An aspartate in a short loop between two strands marked this site on the target, a PaaI family thioesterase from an Actinomycetota bacterium. It lay in a run of acidic residues, close to a stretch of sheet bearing arginines and glutamates. The binder was a nanobody of 114 residues, numbered here sequentially along its chain rather than by an antibody scheme.

Target sequence: MSSAAPADRARALEAMFVGGKFLSHLGVTIRFDDDFRPVVSLPHRPQLEHSRGGIHGGVLATLIDAAAWCAAAVHYPSWISTVEFDVRLLEPVAGEDLVATGRPVRIGKRIAVAEAEVRTAAGRLVATGAATLSATSLPFG

Starting nanobody: QVQLVESGGGLVQAEGSLRLSCLVSGDDFSTAALGWYRQAPGKQREFVARILFLDYTNYADSVRGRFTISKDNSKKTLYLQMGSLQPEDTAVYYCRLKNFGVYWGQGTQVTVSS

Predicted starting complex, target first:
């Protein structure tokens, strides 16, 4: 069986996120690796900090949401919507570049489950999470 | 701990066949991206075949049509059926598992004599 469908979707998703609004505003970039798993990168900037100088928890949550969504979305021919996601913030983090990665857990006809982790560039795990997503009739892209 | 153990390598005549196996211990087999890579002497390790979540497969051009990747989730075993083997297929073959991290097996030698 060929992997052409996930490869085509991965490229389309990467192109879509070049023009993304919220994620581009934060400085997030998204690529898919050779196994069609999302790699979500966020270089550090002071604008990501909360009032005490650490990286805002909402930034970590955004990375979890994006990575889990991408891990599922590559397997659907149409747009999917996040129904819910959870985030566990494991360690405070400050002044470091972040990378989130995602993996599919279940790809059903209408419901998907995916997981994500956020690590610093040095490999330290700082957040985990999972999402439940629903297939829609909206066009992909 | 995720561990990968390859078997099934050996010496075979050109045009022959071999089946490689990779037994995976760990909880992530069924959702993992799984693959086979190979490294001939003096060469870089190169991609051979992968099987992704939902069983999408992808092959290097040099093996397409001759090799078939498959898996058995209940046995946590990844397979590579290699047919029409040529001396150029001689290499150490490595099993690879990817979830959040990447794990490699020890490798199994395949030698194809002319």
């Amino acid at each position: 069986m060929s992997s052409a469908a996930p490869a085509d979707r991965a490229r389309a998703l990467e192109a879509m996120f070049v023009g993304g609004k919220f994620l581009s505003h934060l400085g997030v970039t998204i690529r898919f690796d050779d196994d069609f798993r999302p790699v979500v990168s966020l270089p550090h900037r002071p604008q990501l900090e909360h009032s005490r100088g650490g990286i805002h928890g909402g930034v970590l949550a955004t990375l979890i949401d994006a990575a889990a969504w991408c891990a599922a979305a590559v397997h659907y021919p149409s747009w999917i919507s996040t129904v819910e996601f959870d985030v566990r913030l494991l360690e405070p983090v400050a002044g470091e570049d972040l990378v989130a990665t995602g993996r599919p857990v279940r790809i059903g006809k209408r419901i998907a489950v995916a997981e994500a982790e956020v690590r610093t560039a040095a490999g330290r795990l700082v957040a985990t999470g999972a999402a439940t997503l629903s297939a829609t009739s909206l066009p992909f892209g | 701990q995720v561990q990968l153990v390859e078997s099934g390598g050996g010496l075979v005549q050109a045009e022959g066949s071999l089946r490689l196996s990779c037994l995976v211990s760990g909880d992530d087999f069924s959702t993992a991206a799984l693959g086979w890579y190979r490294q001939a002497p003096g060469k870089q390790r190169e991609f051979v075949a992968r099987i992704l979540f939902l069983d999408y497969t992808n092959y290097a051009d040099s093996v397409r049509g001759r090799f078939t990747i498959s898996k058995d989730n209940s046995k946590k075993t990844l397979y590579l059926q290699m047919g029409s083997l040529q001396p150029e297929d001689t290499a150490v073959y490595y099993c690879r598992l990817k979830n959040f991290g990447v794990y490699w097996g020890q490798g199994t030698q395949v030698t194809v004599s002319s």

All structures were computed, and every change in binding reflects a model's judgement of the interface rather than a measurement.

At the start, that aspartate, the target's D35, formed salt bridges with the binder's R50 and R96. The binder's CDR2 also reached a hydrophobic patch around the target's F36 and I107, while CDR3 lay against the sheet. Each round made its swaps on the best design so far, called the template.

Round 1 made L52→M and T57→L in CDR2. L52 had rested against the target's D35 and F36, while T57 had no lasting contact. Weaker binding was computed for the pair, and the template stayed. The variant had no reliable placement on the target, so its contacts could not be read. A longer side chain at 52 may have fitted poorly, but the swap at 57 could equally have been responsible.

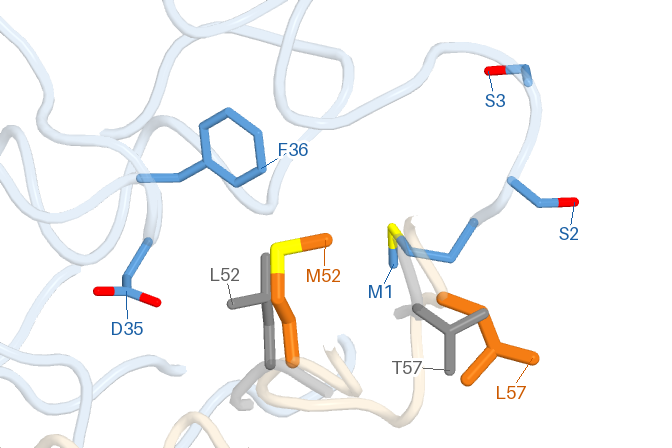
L52→M and T57→L near the target's S3, D35 and F36, with old side chains in gray, new ones in orange and target residues in blue. Only one of the repeated predictions is pictured each time, with dashes for its possible hydrogen bonds; only those that persist from model to model count as bonds in the text.

Round 2 combined T57→K with F100→Y. T57 was free of steady contacts, whereas F100, in CDR3, lay across the target's T101, G102, R103, E115, A116 and E117. The variant was predicted to underperform the template and was dropped. It found no convincing pose. Tyrosine adds a hydroxyl that needs room and a partner, a possible cost that could not be separated from that of the lysine.

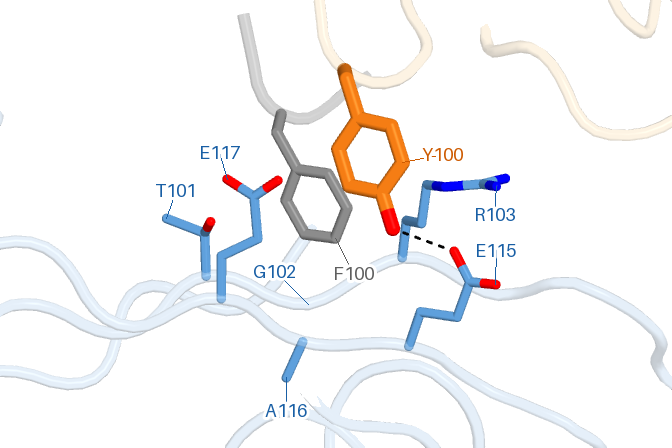
F100→Y beside the target's T101 to R103 and E115 to E117.

Round 3 brought A33→Q in CDR1 and N99→E in CDR3. A33 had touched the target's D35, and N99 its R103. Next to the template, this variant was expected to bind worse. The model could not settle it on the target. Glutamate might seem a natural partner for R103, but both swaps lengthened side chains already in contact, so crowding was one possibility.

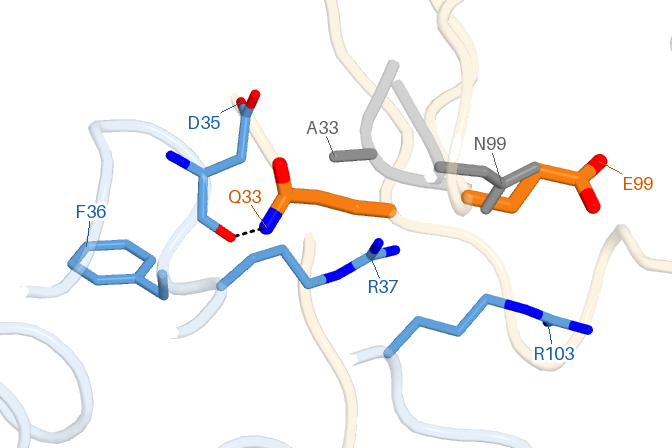
A33→Q and N99→E with the target's D35, F36, R37 and R103.

Round 4 paired T57→V, at the position without a steady partner, with F100→Y, on the ring covering the target's sheet. Per the model, binding moved downward, again with no trustworthy pose. Valine is close to threonine in shape, which cast some suspicion on the tyrosine shared with round 2. Both rounds, however, also removed the hydroxyl at 57.

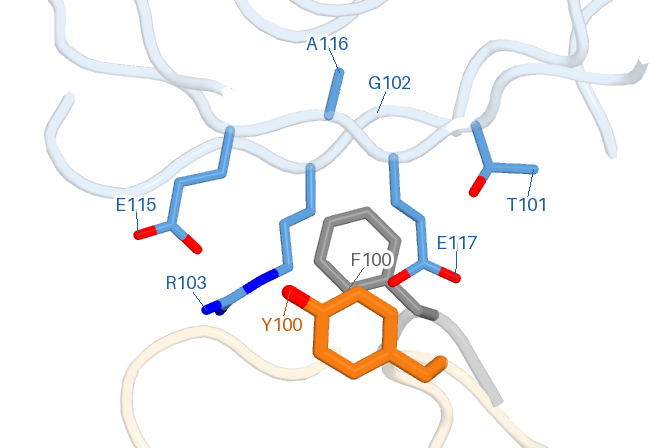
F100→Y against the target's G102, R103, A116 and E117.

Round 5 made K98→L and F100→L in CDR3. K98 had formed a salt bridge with the target's D33 and touched D35, while F100 covered the sheet. The computed result was weaker binding, and no dependable complex emerged. Leucine can supply neither a positive charge nor a flat aromatic face, and either loss could have mattered.

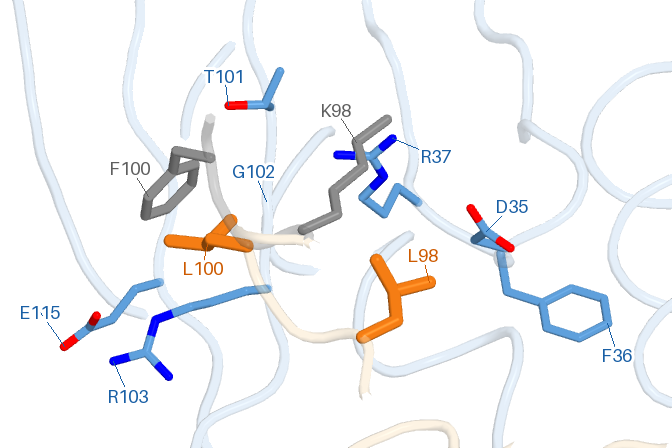
K98→L and F100→L near the target's D35, R37, R103 and E115.

Round 6 introduced Y56→I and F100→W. Y56, in CDR2, had leaned on the target's P6, and F100 on the strands carrying G102 and A116. The prediction placed the variant below the template and left its position uncertain. Aromatic rings stack well on proline, so isoleucine may have given up useful packing, or tryptophan may have been too broad for the sheet site.

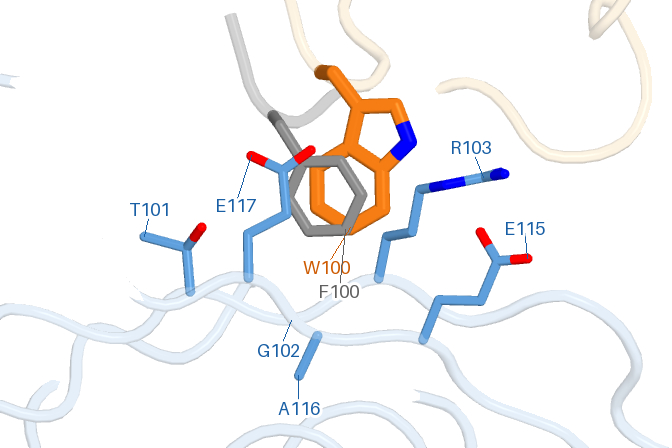
F100→W with the target's T101 to R103 and E115 to E117.

Round 7 made A32→S in CDR1 and N99→D in CDR3. A32 had only grazed the target's R37, and N99 had rested on R103. The variant was modelled as a poorer binder, so the starting design remained the template. No credible pose was available to explain why such modest swaps cost anything.

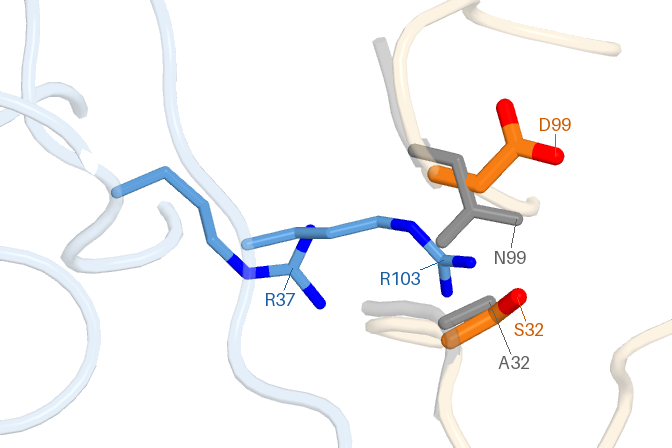
A32→S and N99→D beside the target's R37 and R103.

Round 8 made K98→R and G101→R in CDR3. K98 had paired with the target's D33 and touched D35, while G101 had no regular partner. Per the model, binding moved upward, and this variant became the template. R98 formed salt bridges with both D33 and D35, despite lying near the like charge of the target's R37. Arginine's broad guanidinium group plausibly suited the neighbouring carboxylates. R101 made no steady contact, although the round did not isolate either swap.

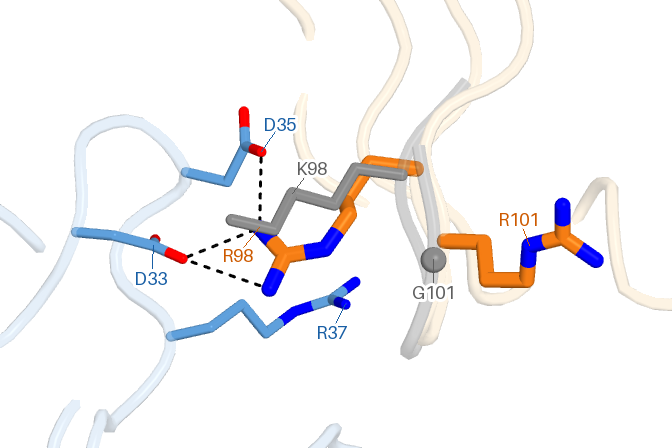
K98→R and G101→R, shown with the target's D33, D35 and R37.

Round 9 combined R50→S, Y56→R and R98→K. R50, in CDR2, had a salt bridge to the target's D35 and a hydrogen bond to the backbone of D34. Y56 had touched A5, P6 and F36, and R98 had spanned D33 and D35. Weaker binding was computed, and none of the swaps was kept. The model gave no firm pose. Taking arginines away from the acidic loop was a likely cost, as was trading an aromatic ring for a charge against nonpolar neighbours.

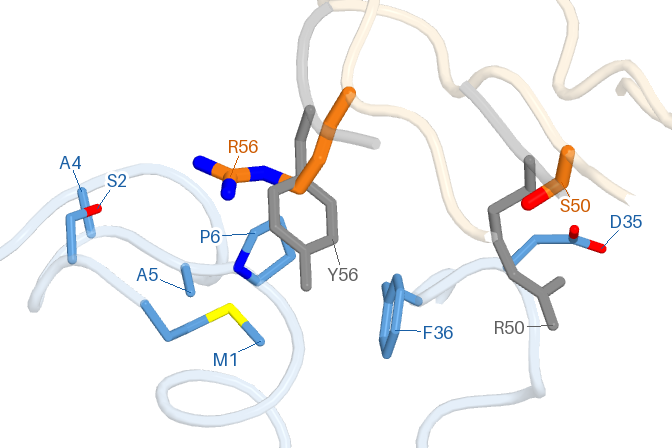
R50→S and Y56→R near the target's A5, P6, D35 and F36.

Round 10 made L54→G in CDR2 and R101→G in CDR3. L54 had lain against the target's H75 and I107, and R101 had no steady contact. In the prediction the variant roughly matched the template, which was retained. Neither glycine held a contact. Unless the effects cancelled, both side chains were dispensable, which would point to R98 as the source of the gain in round 8.

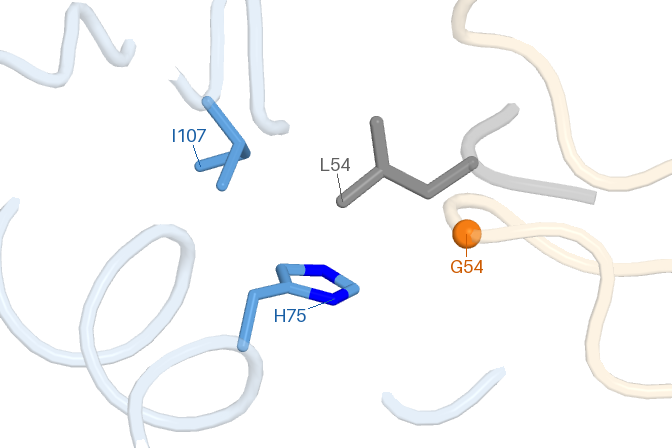
L54→G beside the target's H75 and I107.

Round 11 paired L52→A with L54→G. In this template L52 had touched the target's P6 and F36, and L54 its H75 and I107. The variant was predicted to bind better and became the template. A52 still met F36, G54 just brushed the target's M1, and the binder's R98 now rested on R37. Trimming CDR2 may have let the nanobody seat more comfortably. Round 10 hinted that the alanine mattered more, but it was never tested alone.

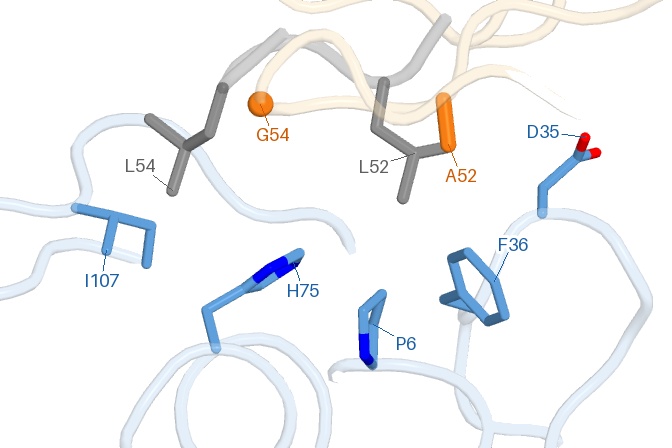
L52→A and L54→G with the target's P6, F36, H75 and I107.

Round 12 made A52→L, Y56→N and F100→Y. A52 had touched the target's F36, Y56 its M1, S3 and P6, and F100 its usual patch of sheet. Modelled binding fell sharply, and the template stood. L52 met D35 and F36, while N56 kept only P6. Y100 hydrogen-bonded to the backbone of E115 and A116 but left T101 and G102. The new bonds evidently did not make up for the other changes, among which lost packing at 56 and 100 and renewed bulk at 52 were all suspects.

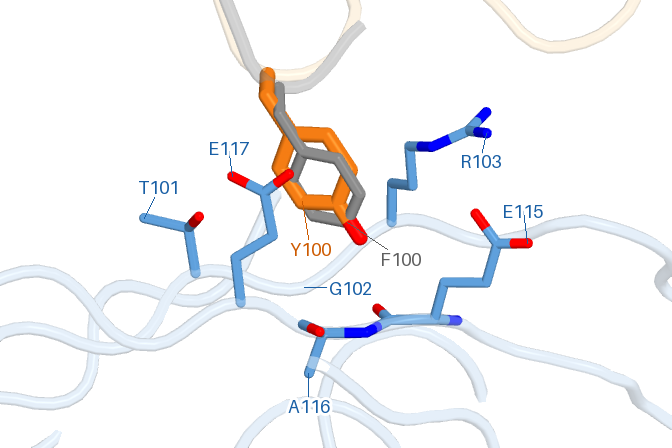
F100→Y among the target's T101, G102, E115 and A116.

Round 13 made D28→T and A32→S in CDR1, with N99→D in CDR3. D28 had a salt bridge with the target's R103, A32 skimmed R37, and N99 had a backbone hydrogen bond to R37. Tighter binding was computed, and all three swaps entered the template. T28 scarcely reached R103, and S32 still skimmed R37. D99 kept the backbone bond and now lay against R103. The binder's T31 lost its backbone bond to R37, while R98 gained one.

Moving the negative charge from 28 to 99 may have suited the approach to R103, though no replacement salt bridge appeared. The same swaps at 32 and 99 had lowered predicted binding in round 7, so their effect apparently depended on T28 or on the changes adopted in between.

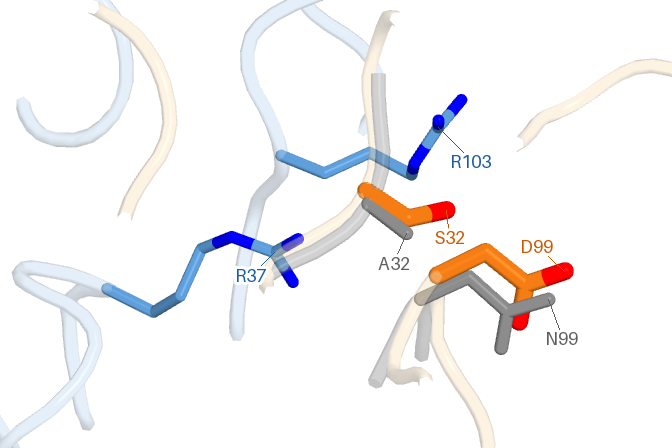
A32→S and N99→D next to the target's R37 and R103.

Round 14 brought A33→Y and F100→W. A33 had touched the target's D35, and F100 still spanned both strands. The variant was predicted to underperform the template by a wide margin and was set aside. Y33 reached D35, F36, H75 and P104 and hydrogen-bonded to H75. Yet W100 lost T101, and the binder's R50 lost its packing and salt bridge with D34. The larger rings may have pushed the interface out of register, so added contacts were no guarantee of a better fit.

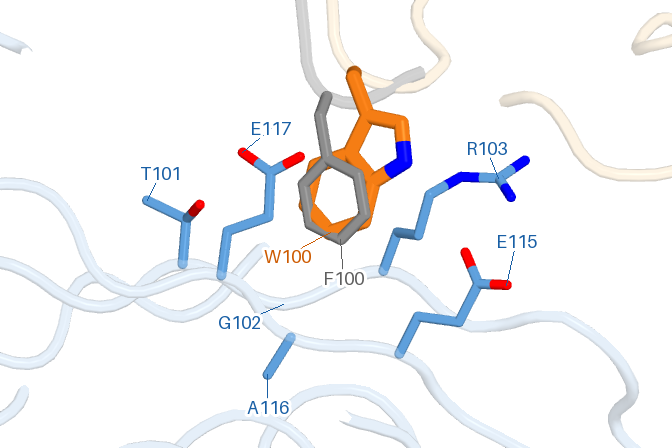
F100→W over the target's T101 to R103 and E115 to E117.

Round 15 combined F53→Q and T57→N in CDR2 with R101→S in CDR3. F53 had nestled against the target's H75, P104 and I107. T57 by now had hydrogen bonds to S3, one of them backbone to backbone, and R101 sat near the like charge of R119. Next to the template, the variant was expected to bind much worse. Q53 lost I107, N57 lost S3, S101 had no steady partner, and the binder's R50 no longer paired with D34. Any relief of repulsion at 101 was probably outweighed by the losses in CDR2.

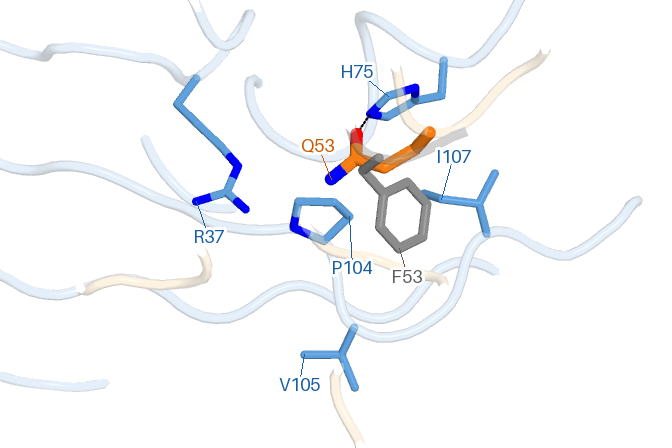
F53→Q near the target's H75, P104 and I107.

The best design overall came from round 13 and carried D28→T, A32→S, L52→A, L54→G, K98→R, N99→D and G101→R. It was predicted to bind far better than the start, with moderate confidence in the interface.

Final nanobody: QVQLVESGGGLVQAEGSLRLSCLVSGDTFSTSALGWYRQAPGKQREFVARIAFGDYTNYADSVRGRFTISKDNSKKTLYLQMGSLQPEDTAVYYCRLRDFRVYWGQGTQVTVSS

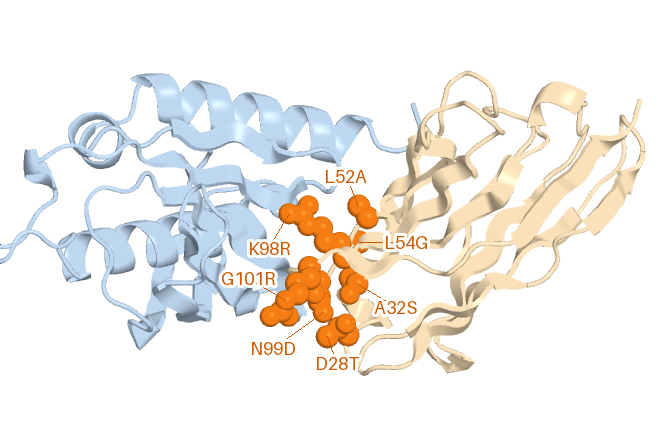
The whole final complex, with the target in pale blue, the binder in pale orange and side chains that differ from the start as orange spheres.

Since swaps always came in groups, the preferences at single positions remained inferences. The predictions favored positive charge facing the target's D33, D34 and D35, supplied by the binder's R50, R96 and R98. They favored phenylalanine at binder position 100, on the sheet around the target's G102 and A116, and at 53, against P104 and I107. The binder's Y56 and T57 held the target's N-terminal region, and its T31 and D99 met R103. Small side chains suited binder positions 33, 52 and 54. The changes to avoid, on these predictions, were removing positive charge from opposite the acidic loop, adding bulk beside D35 and F36, and replacing the aromatic residues, even with rings that offered extra hydrogen bonds.